Side chains at the interface of a ribonuclease minibinder

The target is a ribonuclease from the Parcubacteria group, possibly a single domain of it: MRTHAPKYFVGIDEVGRGPLAGPVAVGALAATPAVVRQFRSIKESKQLSPEARERWYARISLARVDGLRFAASFVSANVIDRKGIVFAIRLALMRSLKKLKVSPNSCTVLLDGGLYAPKAYERQKTIIHGDAKKTVIAMASVVAKVLRDRKMVRLDKKYPHYGFRAHKGYGTKAHYRALKKHGFSPFHRRSFLKKYKVEP

The starting binder is: DEDFKWRFDDIVMLFMMAGMPEATAEAAAAELMADNDVEALSELPNKEFFAIAKKYFKKYWPDGDDSYLDNFGDGSNN

Here is the predicted structure of the unmutated complex.
Amino acid sequence: MRTHAPKYFVGIDEVGRGPLAGPVAVGALAATPAVVRQFRSIKESKQLSPEARERWYARISLARVDGLRFAASFVSANVIDRKGIVFAIRLALMRSLKKLKVSPNSCTVLLDGGLYAPKAYERQKTIIHGDAKKTVIAMASVVAKVLRDRKMVRLDKKYPHYGFRAHKGYGTKAHYRALKKHGFSPFHRRSFLKKYKVEP
Amino acid sequence: DEDFKWRFDDIVMLFMMAGMPEATAEAAAAELMADNDVEALSELPNKEFFAIAKKYFKKYWPDGDDSYLDNFGDGSNN
């Protein structure tokens, strides 16, 4: 038997699983179906220019006056090293979802890739490439990406030699060259770099 | 960067991840944190922490499936 349409769709996406440095992030965003429809033209965050992502983030932020809610949670490189990346992503997901303050009974949760919400959120669906297929996931993706990128730009100011502003901690050739020259910063995920040799 | 620390809301969400209703999860988390030093819990390996959490899960939700708590951190490296 079909129940009433949910008051909220909740979109969930992760950013920063792969980088050699910086936190992993999970973004969560709740919006009514009507508000989600207003954002149908949004593209997944990685296909947007930085300027376009910031414009979409600003539009999402303004939609809070219409009852849209969002949160992001970050788990540090140290916790990733100590507890593992899967633990870190699940922890960030739990924290972001809790911050939304949306009852499990009032929403349908749509998640990207291999992410799952708590079982108490009985109406949930995990969608491969979900950020390309579902507007509310793309919206959560933009939130997580903008906020993580801002953290990496701030990190670049503290540790300017690694190129964090450009590569956001990902394992580019420039990043590996900087590691060879300067060694690890406190924000590097040493568990991702166990085989890498670093010269003083 | 900060050392890992379990929060009350984290434990509530863990129990809800395994299917426990929110009010029941809050009661279970409250007792877990009242019985244990959270700093000591936060230093435990995942396996040991989740063994403790399962005791409170079984107490508050005895018919529930707690297998989610067995594998929370599996696949933690690429």

Every structure and binding outcome here is computed by a model, and none has been measured.

How would you rate changing binder methionine 17 and glutamate 43 both to lysine: positive, negative or null for affinity? Prediction: Negative, most likely. In the starting design, our parent, Met17 rests against target Met94, Ala117 and Pro118 and shares a backbone hydrogen bond with Lys119, while Glu43 forms a salt bridge with target Arg82. The mutant docks differently, with Lys17 beside target Ser61 and Leu62. A charge probably suits the methionine's largely nonpolar site poorly, though either substitution could be responsible. The parent stays, as it does unless a mutant outranks it.

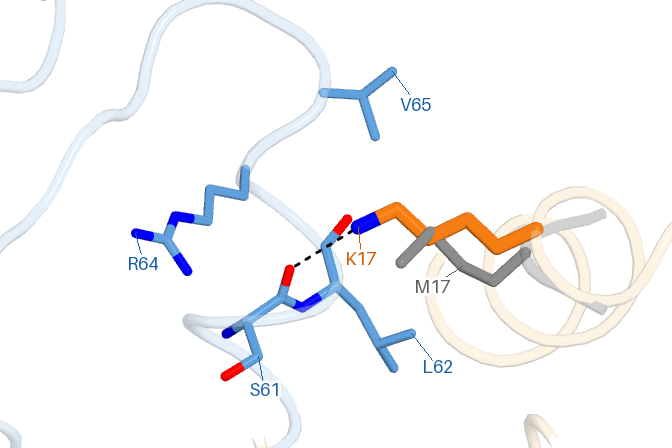
Binder methionine 17 to lysine near target Ser61 and Leu62, with the parent laid onto the new pose, the old side chain gray, the new one orange and target residues blue. Here and below, any dashes link polar atoms that lie close in one sampled model; the text goes by what most predictions agree on, which may be fewer bonds.

Should changing binder phenylalanine 4 to isoleucine be avoided? Prediction: Yes, binding drops sharply. From the binder's opening loop, Phe4 lies against Val79, Lys83, Phe87 and Leu91 on the target's helices. Ile4 reaches only Val79 and Arg82. Being hydrophobic is apparently not enough, since the shorter, branched side chain does not span the patch.

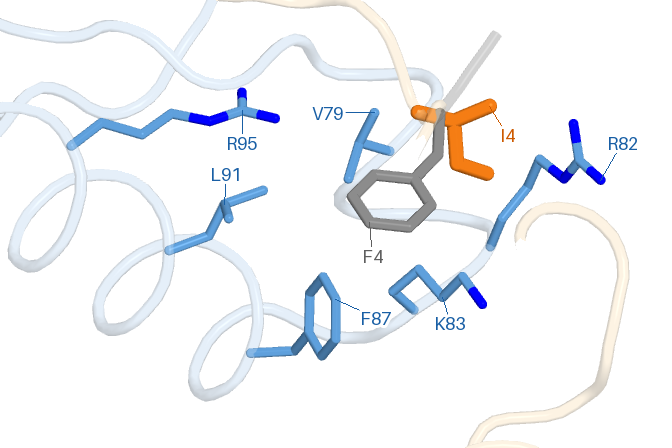
Binder phenylalanine 4 to isoleucine, with target Val79, Arg82, Phe87 and Leu91.

Is binding lower or higher after changing binder aspartate 10 to proline? Prediction: Much lower. Asp10, in the first helix, touches target Leu91 and forms a salt bridge with target Arg95. The mutant cannot be placed reliably on the target. Proline removes the charge and tends to disrupt helices, and either effect could matter.

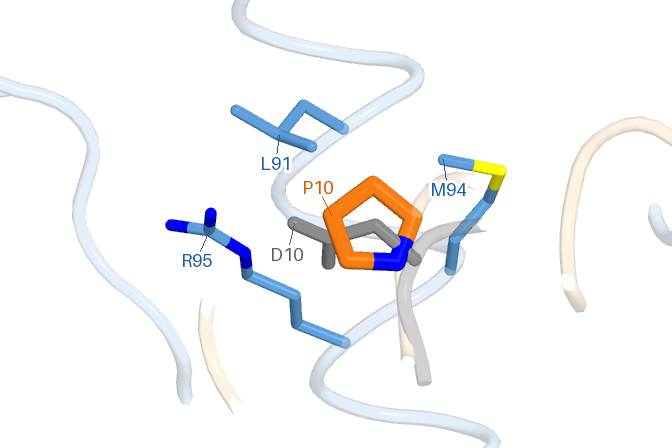
Binder aspartate 10 to proline, laid onto the parent's pose beside target Leu91, Met94 and Arg95.

Relative to the parent, would changing binder phenylalanine 72 to aspartate raise or lower binding? Prediction: Lower it, most likely. Phe72, in the binder's tail, nestles against target Phe87, Arg90 and Met94, and its backbone hydrogen-bonds to Arg90. Asp72 makes no lasting contact. Binder Asn71 also loses its bond to Arg90, although binder Tyr68 gains one. The site seems to favor a ring over a charge complementary to the arginine.

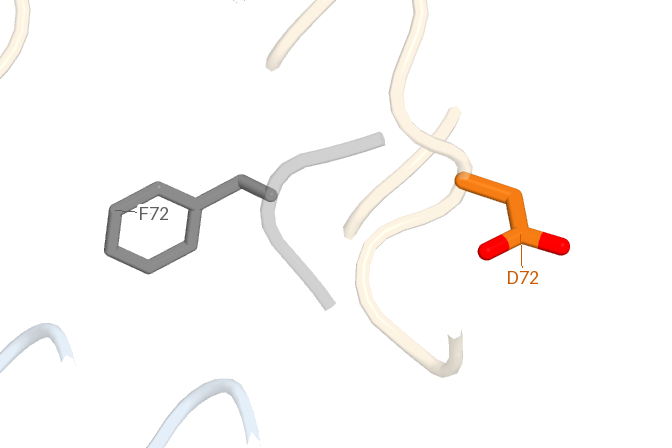
Binder phenylalanine 72 to aspartate, with the parent laid onto the new pose.

Is changing binder phenylalanine 4 to tyrosine and serine 76 to glutamate positive, negative or null for affinity? Prediction: Strongly negative, most likely. Like isoleucine, Tyr4 contacts target Val79 and Arg82 and gives up Lys83, Phe87 and Leu91. Glu76, in the tail, only grazes target Val86. The repeated pattern suggests that the hydroxyl fits the hydrophobic patch badly, but the glutamate may contribute.

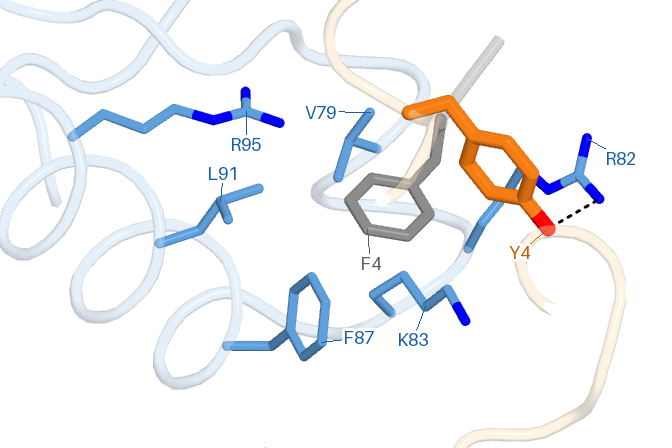
Binder phenylalanine 4 to tyrosine, with target Val79, Arg82, Phe87 and Leu91.

With binder methionine 13 changed to tryptophan and phenylalanine 72 to tyrosine, does the mutant retain less affinity than the parent? Prediction: Yes, far less. In the first helix, Trp13 keeps the methionine's contacts with target Met94, Leu97 and Lys98 and adds Pro118 and Tyr121. However, Tyr72 loses target Met94 and the backbone bond to Arg90, and binder Lys5 and Met16 lose backbone bonds to target Arg95 and Ala120, respectively. Extra bulk may unseat the helix, though the two substitutions cannot be separated.

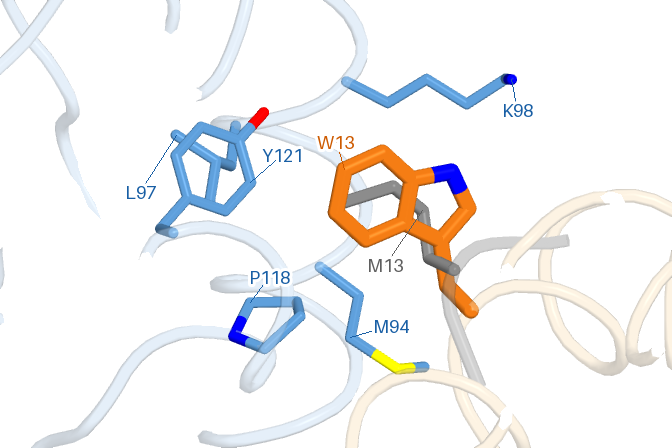
Binder methionine 13 to tryptophan, with target Met94, Leu97, Lys98, Pro118 and Tyr121.

Should we avoid changing binder alanine 18 to threonine and glutamate 43 to alanine? Prediction: No, the pair boosts binding. Position 18, in the first helix, only brushes target Lys119 before and after, while Ala43, in the third helix, gives up the salt bridge with target Arg82. These contacts do not explain the gain. This mutant becomes the parent.

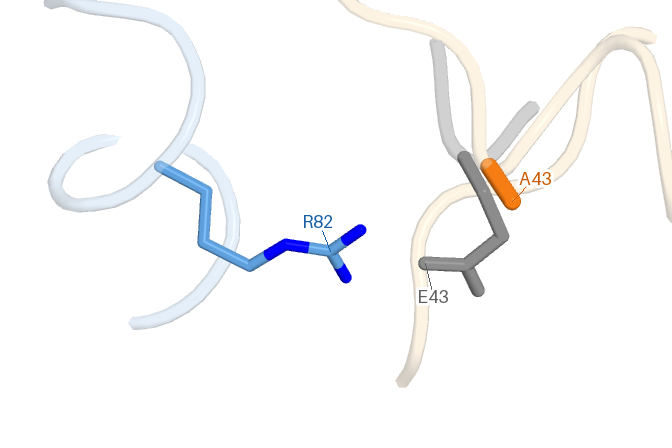
Binder glutamate 43 to alanine, with target Arg82.

Is binding lower or higher after changing binder methionine 13 to isoleucine? Prediction: Much lower. Ile13 still meets target Met94 and Lys98 but no longer reaches Leu97 or Pro118, and binder Met16 loses its backbone hydrogen bonds to target Lys119 and Ala120. Methionine's slender, flexible chain probably lets the helix settle against this target loop in a way that branched or bulky side chains do not.

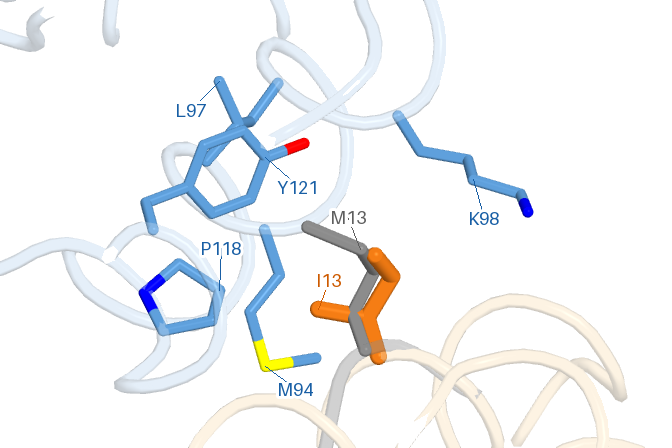
Binder methionine 13 to isoleucine, with target Met94, Leu97, Lys98 and Pro118.

Would you expect changing binder glutamate 2 to asparagine and aspartate 10 to tyrosine to raise or lower binding relative to the parent? Prediction: Lower it greatly, most likely. Glu2 only skims the target, whereas Asp10 pairs with target Arg95. No dependable pose emerges for the mutant. Given the proline result, losing the aspartate is the likelier cause.

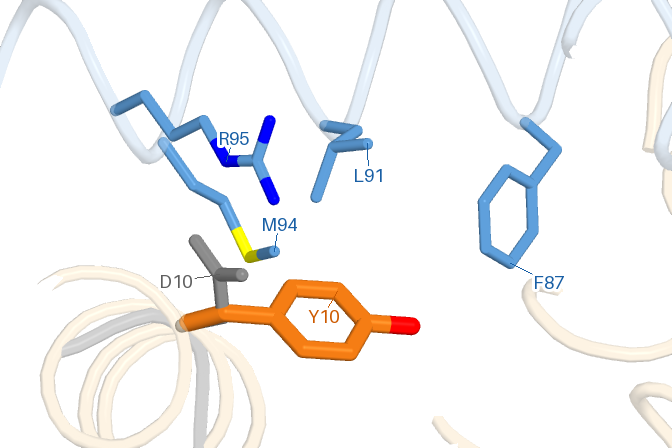
Binder aspartate 10 to tyrosine, laid onto the parent's pose beside target Phe87, Leu91 and Arg95.

Does changing binder aspartate 37 to serine and asparagine 77 to aspartate leave less affinity than the parent has? Prediction: No, about the same. Loop position 37 has no stable contact in either form. In the tail, Asp77 loses the asparagine's contact with target Tyr116, which appears dispensable. Neither substitution is carried forward.

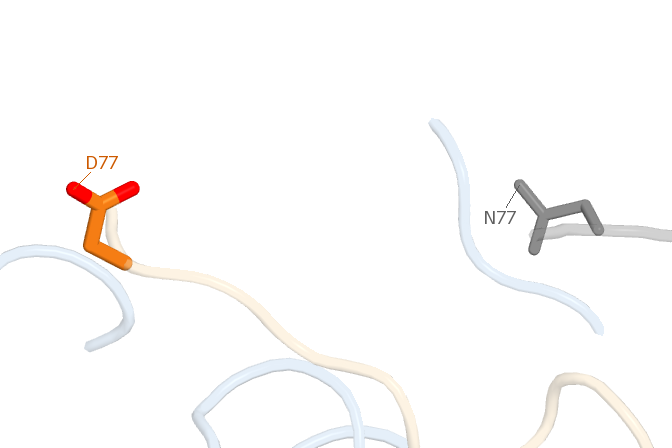
Binder asparagine 77 to aspartate, with the parent laid onto the new pose.

How would you rate binder phenylalanine 72 to tryptophan for affinity: positive, negative or null? Prediction: Null, most likely. Trp72 covers the same target residues, Phe87, Arg90 and Met94. Its backbone bond to Arg90 goes, while binder Asn77 gains hydrogen bonds to the target backbone at Ile80 and Ile85. The larger ring seems to do much the same job, and the parent keeps Phe72.

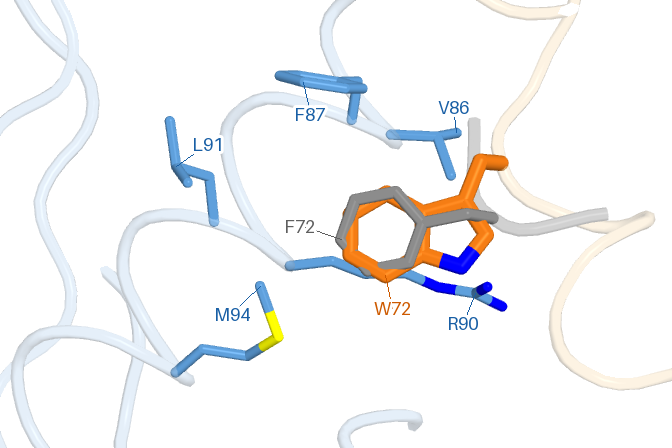
Binder phenylalanine 72 to tryptophan, with target Phe87, Arg90 and Met94.

Should changing binder aspartate 1 to glutamate and lysine 5 to serine be avoided? Prediction: Not necessarily; the pair is about neutral. Binder residue 1 shifts from target Asn78 to Phe187. Position 5 still hydrogen-bonds to target Arg95 through its backbone, which may be why its side chain can change. The parent stands.

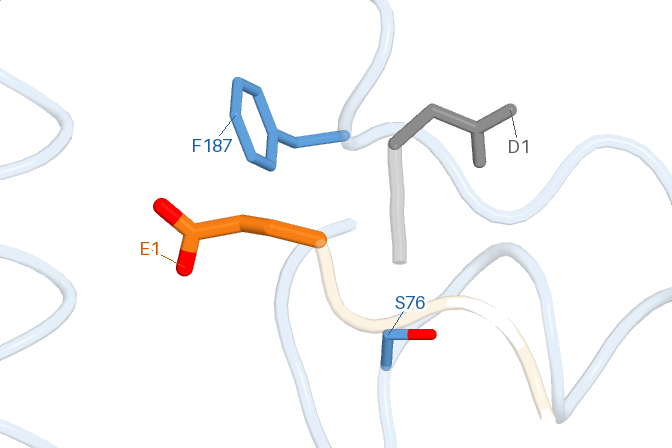
Binder aspartate 1 to glutamate near target Ser76 and Phe187, with the parent laid onto the new pose.

Is binding lower or higher after changing binder glutamate 2 to glutamine and methionine 17 to tryptophan? Prediction: Higher. Trp17 preserves the contacts with target Met94, Ala117 and Pro118 and the backbone bond to Lys119, and extends to Arg90 and Tyr116. Gln2 makes no persistent contact. The broad indole ring plausibly fills more of the space between the target's helix and loop, although it is not tested alone. Both substitutions pass into the new parent.

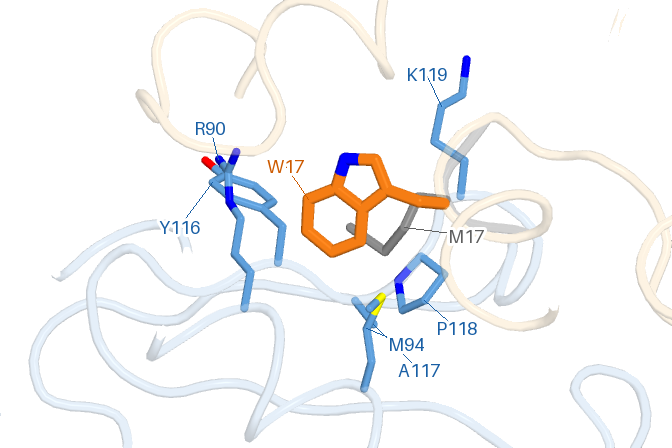
Binder methionine 17 to tryptophan, with target Arg90, Met94, Tyr116 and Pro118.

Relative to this parent, would changing binder arginine 7 and glycine 75 both to aspartate raise or lower binding? Prediction: Neither; binding likely stays about level. Arg7, in the opening loop, lies against target Arg95 despite their like charges, and Asp7 leaves that contact without forming a salt bridge. In the tail, Asp75 only grazes the target. Binder Asp74 gains a backbone bond to target Arg90, while binder Asp10 and Trp17 lose contact with target Leu91 and Met94, respectively. Gains and losses may cancel, and the parent is retained.

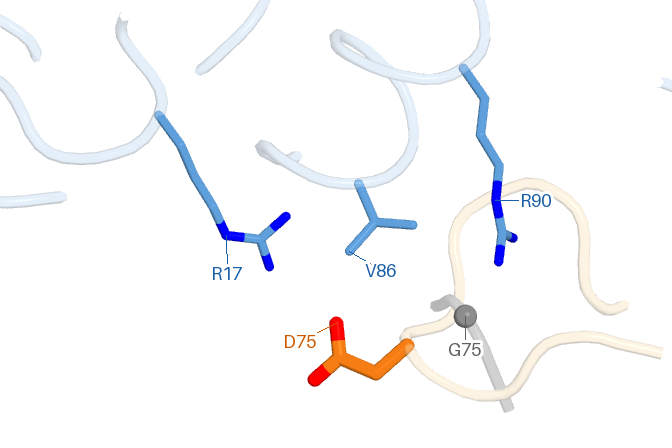
Binder glycine 75 to aspartate, with target Arg17, Val86 and Arg90.

With binder arginine 7 changed to proline and asparagine 78 to glutamate, does the mutant retain less affinity than the parent? Prediction: Yes, it retains less. Pro7 hardly reaches target Arg95, and binder Lys5 loses its backbone bond to that arginine. At the tail's tip, Glu78 loses the asparagine's contact with target Tyr116. Proline may constrain the opening loop unfavorably, but either end of the binder could account for the drop.

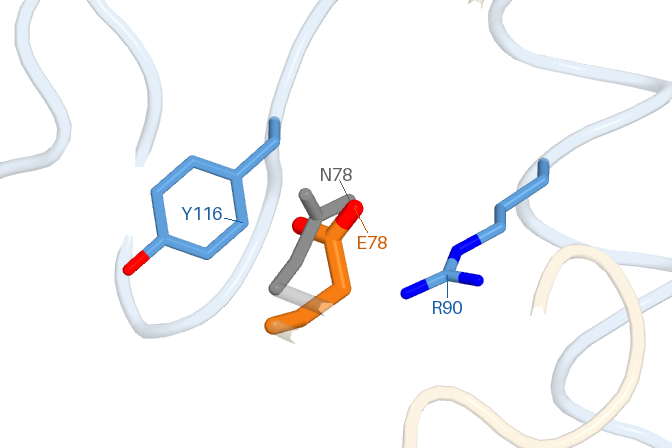
Binder asparagine 78 to glutamate, with target Arg90 and Tyr116.

Is returning binder alanine 43 to glutamate positive, negative or null for affinity? Prediction: Null, most likely. Neither residue holds a contact with the target, and the earlier salt bridge to target Arg82 does not return. The choice seems to matter little in this parent, which keeps Ala43.

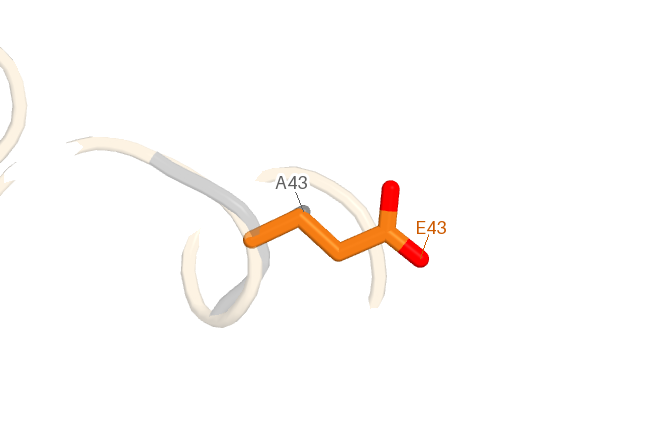
Binder alanine 43 to glutamate, with no target residue near enough to draw.

Should changing binder threonine 18 to glycine be avoided? Prediction: No, it boosts binding. Both residues only brush target Lys119, and the differences appear elsewhere. Binder Phe50 now rests on target Phe87, and binder Gly73 forms a backbone hydrogen bond with it. Meanwhile, binder Tyr68 and Asn71 lose contacts with target Lys119 and Arg90, respectively. Glycine's backbone freedom may let the binder settle differently, but the local contacts offer no explanation. Gly18 is kept.

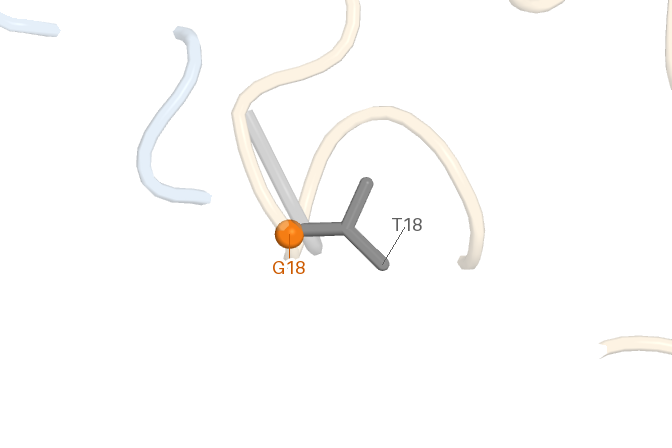
Binder threonine 18 to glycine, with no target residue near enough to draw.

This mutant is the best of the series and is predicted to bind far better than the start, with a confidently modelled interface. It differs from the start by Gln2, Trp17, Gly18 and Ala43.

Its sequence is: DQDFKWRFDDIVMLFMWGGMPEATAEAAAAELMADNDVEALSALPNKEFFAIAKKYFKKYWPDGDDSYLDNFGDGSNN

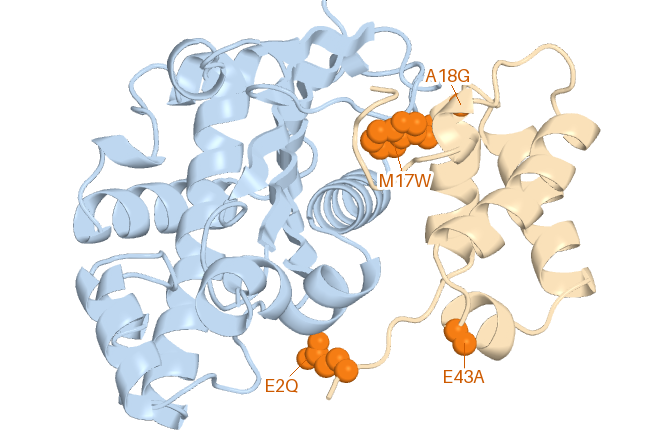
The final complex, with the target pale blue, the binder pale orange and side chains that differ from the start as orange spheres.

What, then, does this target want from a binder? The predictions favor well-fitted nonpolar side chains along the helical surface formed by target Phe87, Leu91 and Met94. On the binder, that means phenylalanine at 4, methionine at 13, and phenylalanine or tryptophan at 72. They also favor tryptophan at 17, tested only alongside Gln2, with glycine next to it at 18. Around this core, they favor binder Asp10 paired with target Arg95, and backbone hydrogen bonds from binder Lys5 to that arginine and from binder Met16 and Trp17 to the target loop at Lys119 and Ala120.

The predictions argue against isoleucine at binder positions 4 and 13, proline at 10 and aspartate at 72. From paired substitutions, and so less certainly, they also disfavor tyrosine at 4, 10 or 72, tryptophan at 13, lysine at 17, and proline at 7 together with glutamate at 78. Although this target surface is rich in arginine and lysine, adding acidic residues brings no predicted gain in these mutants, and the shape of the nonpolar side chains appears to matter more.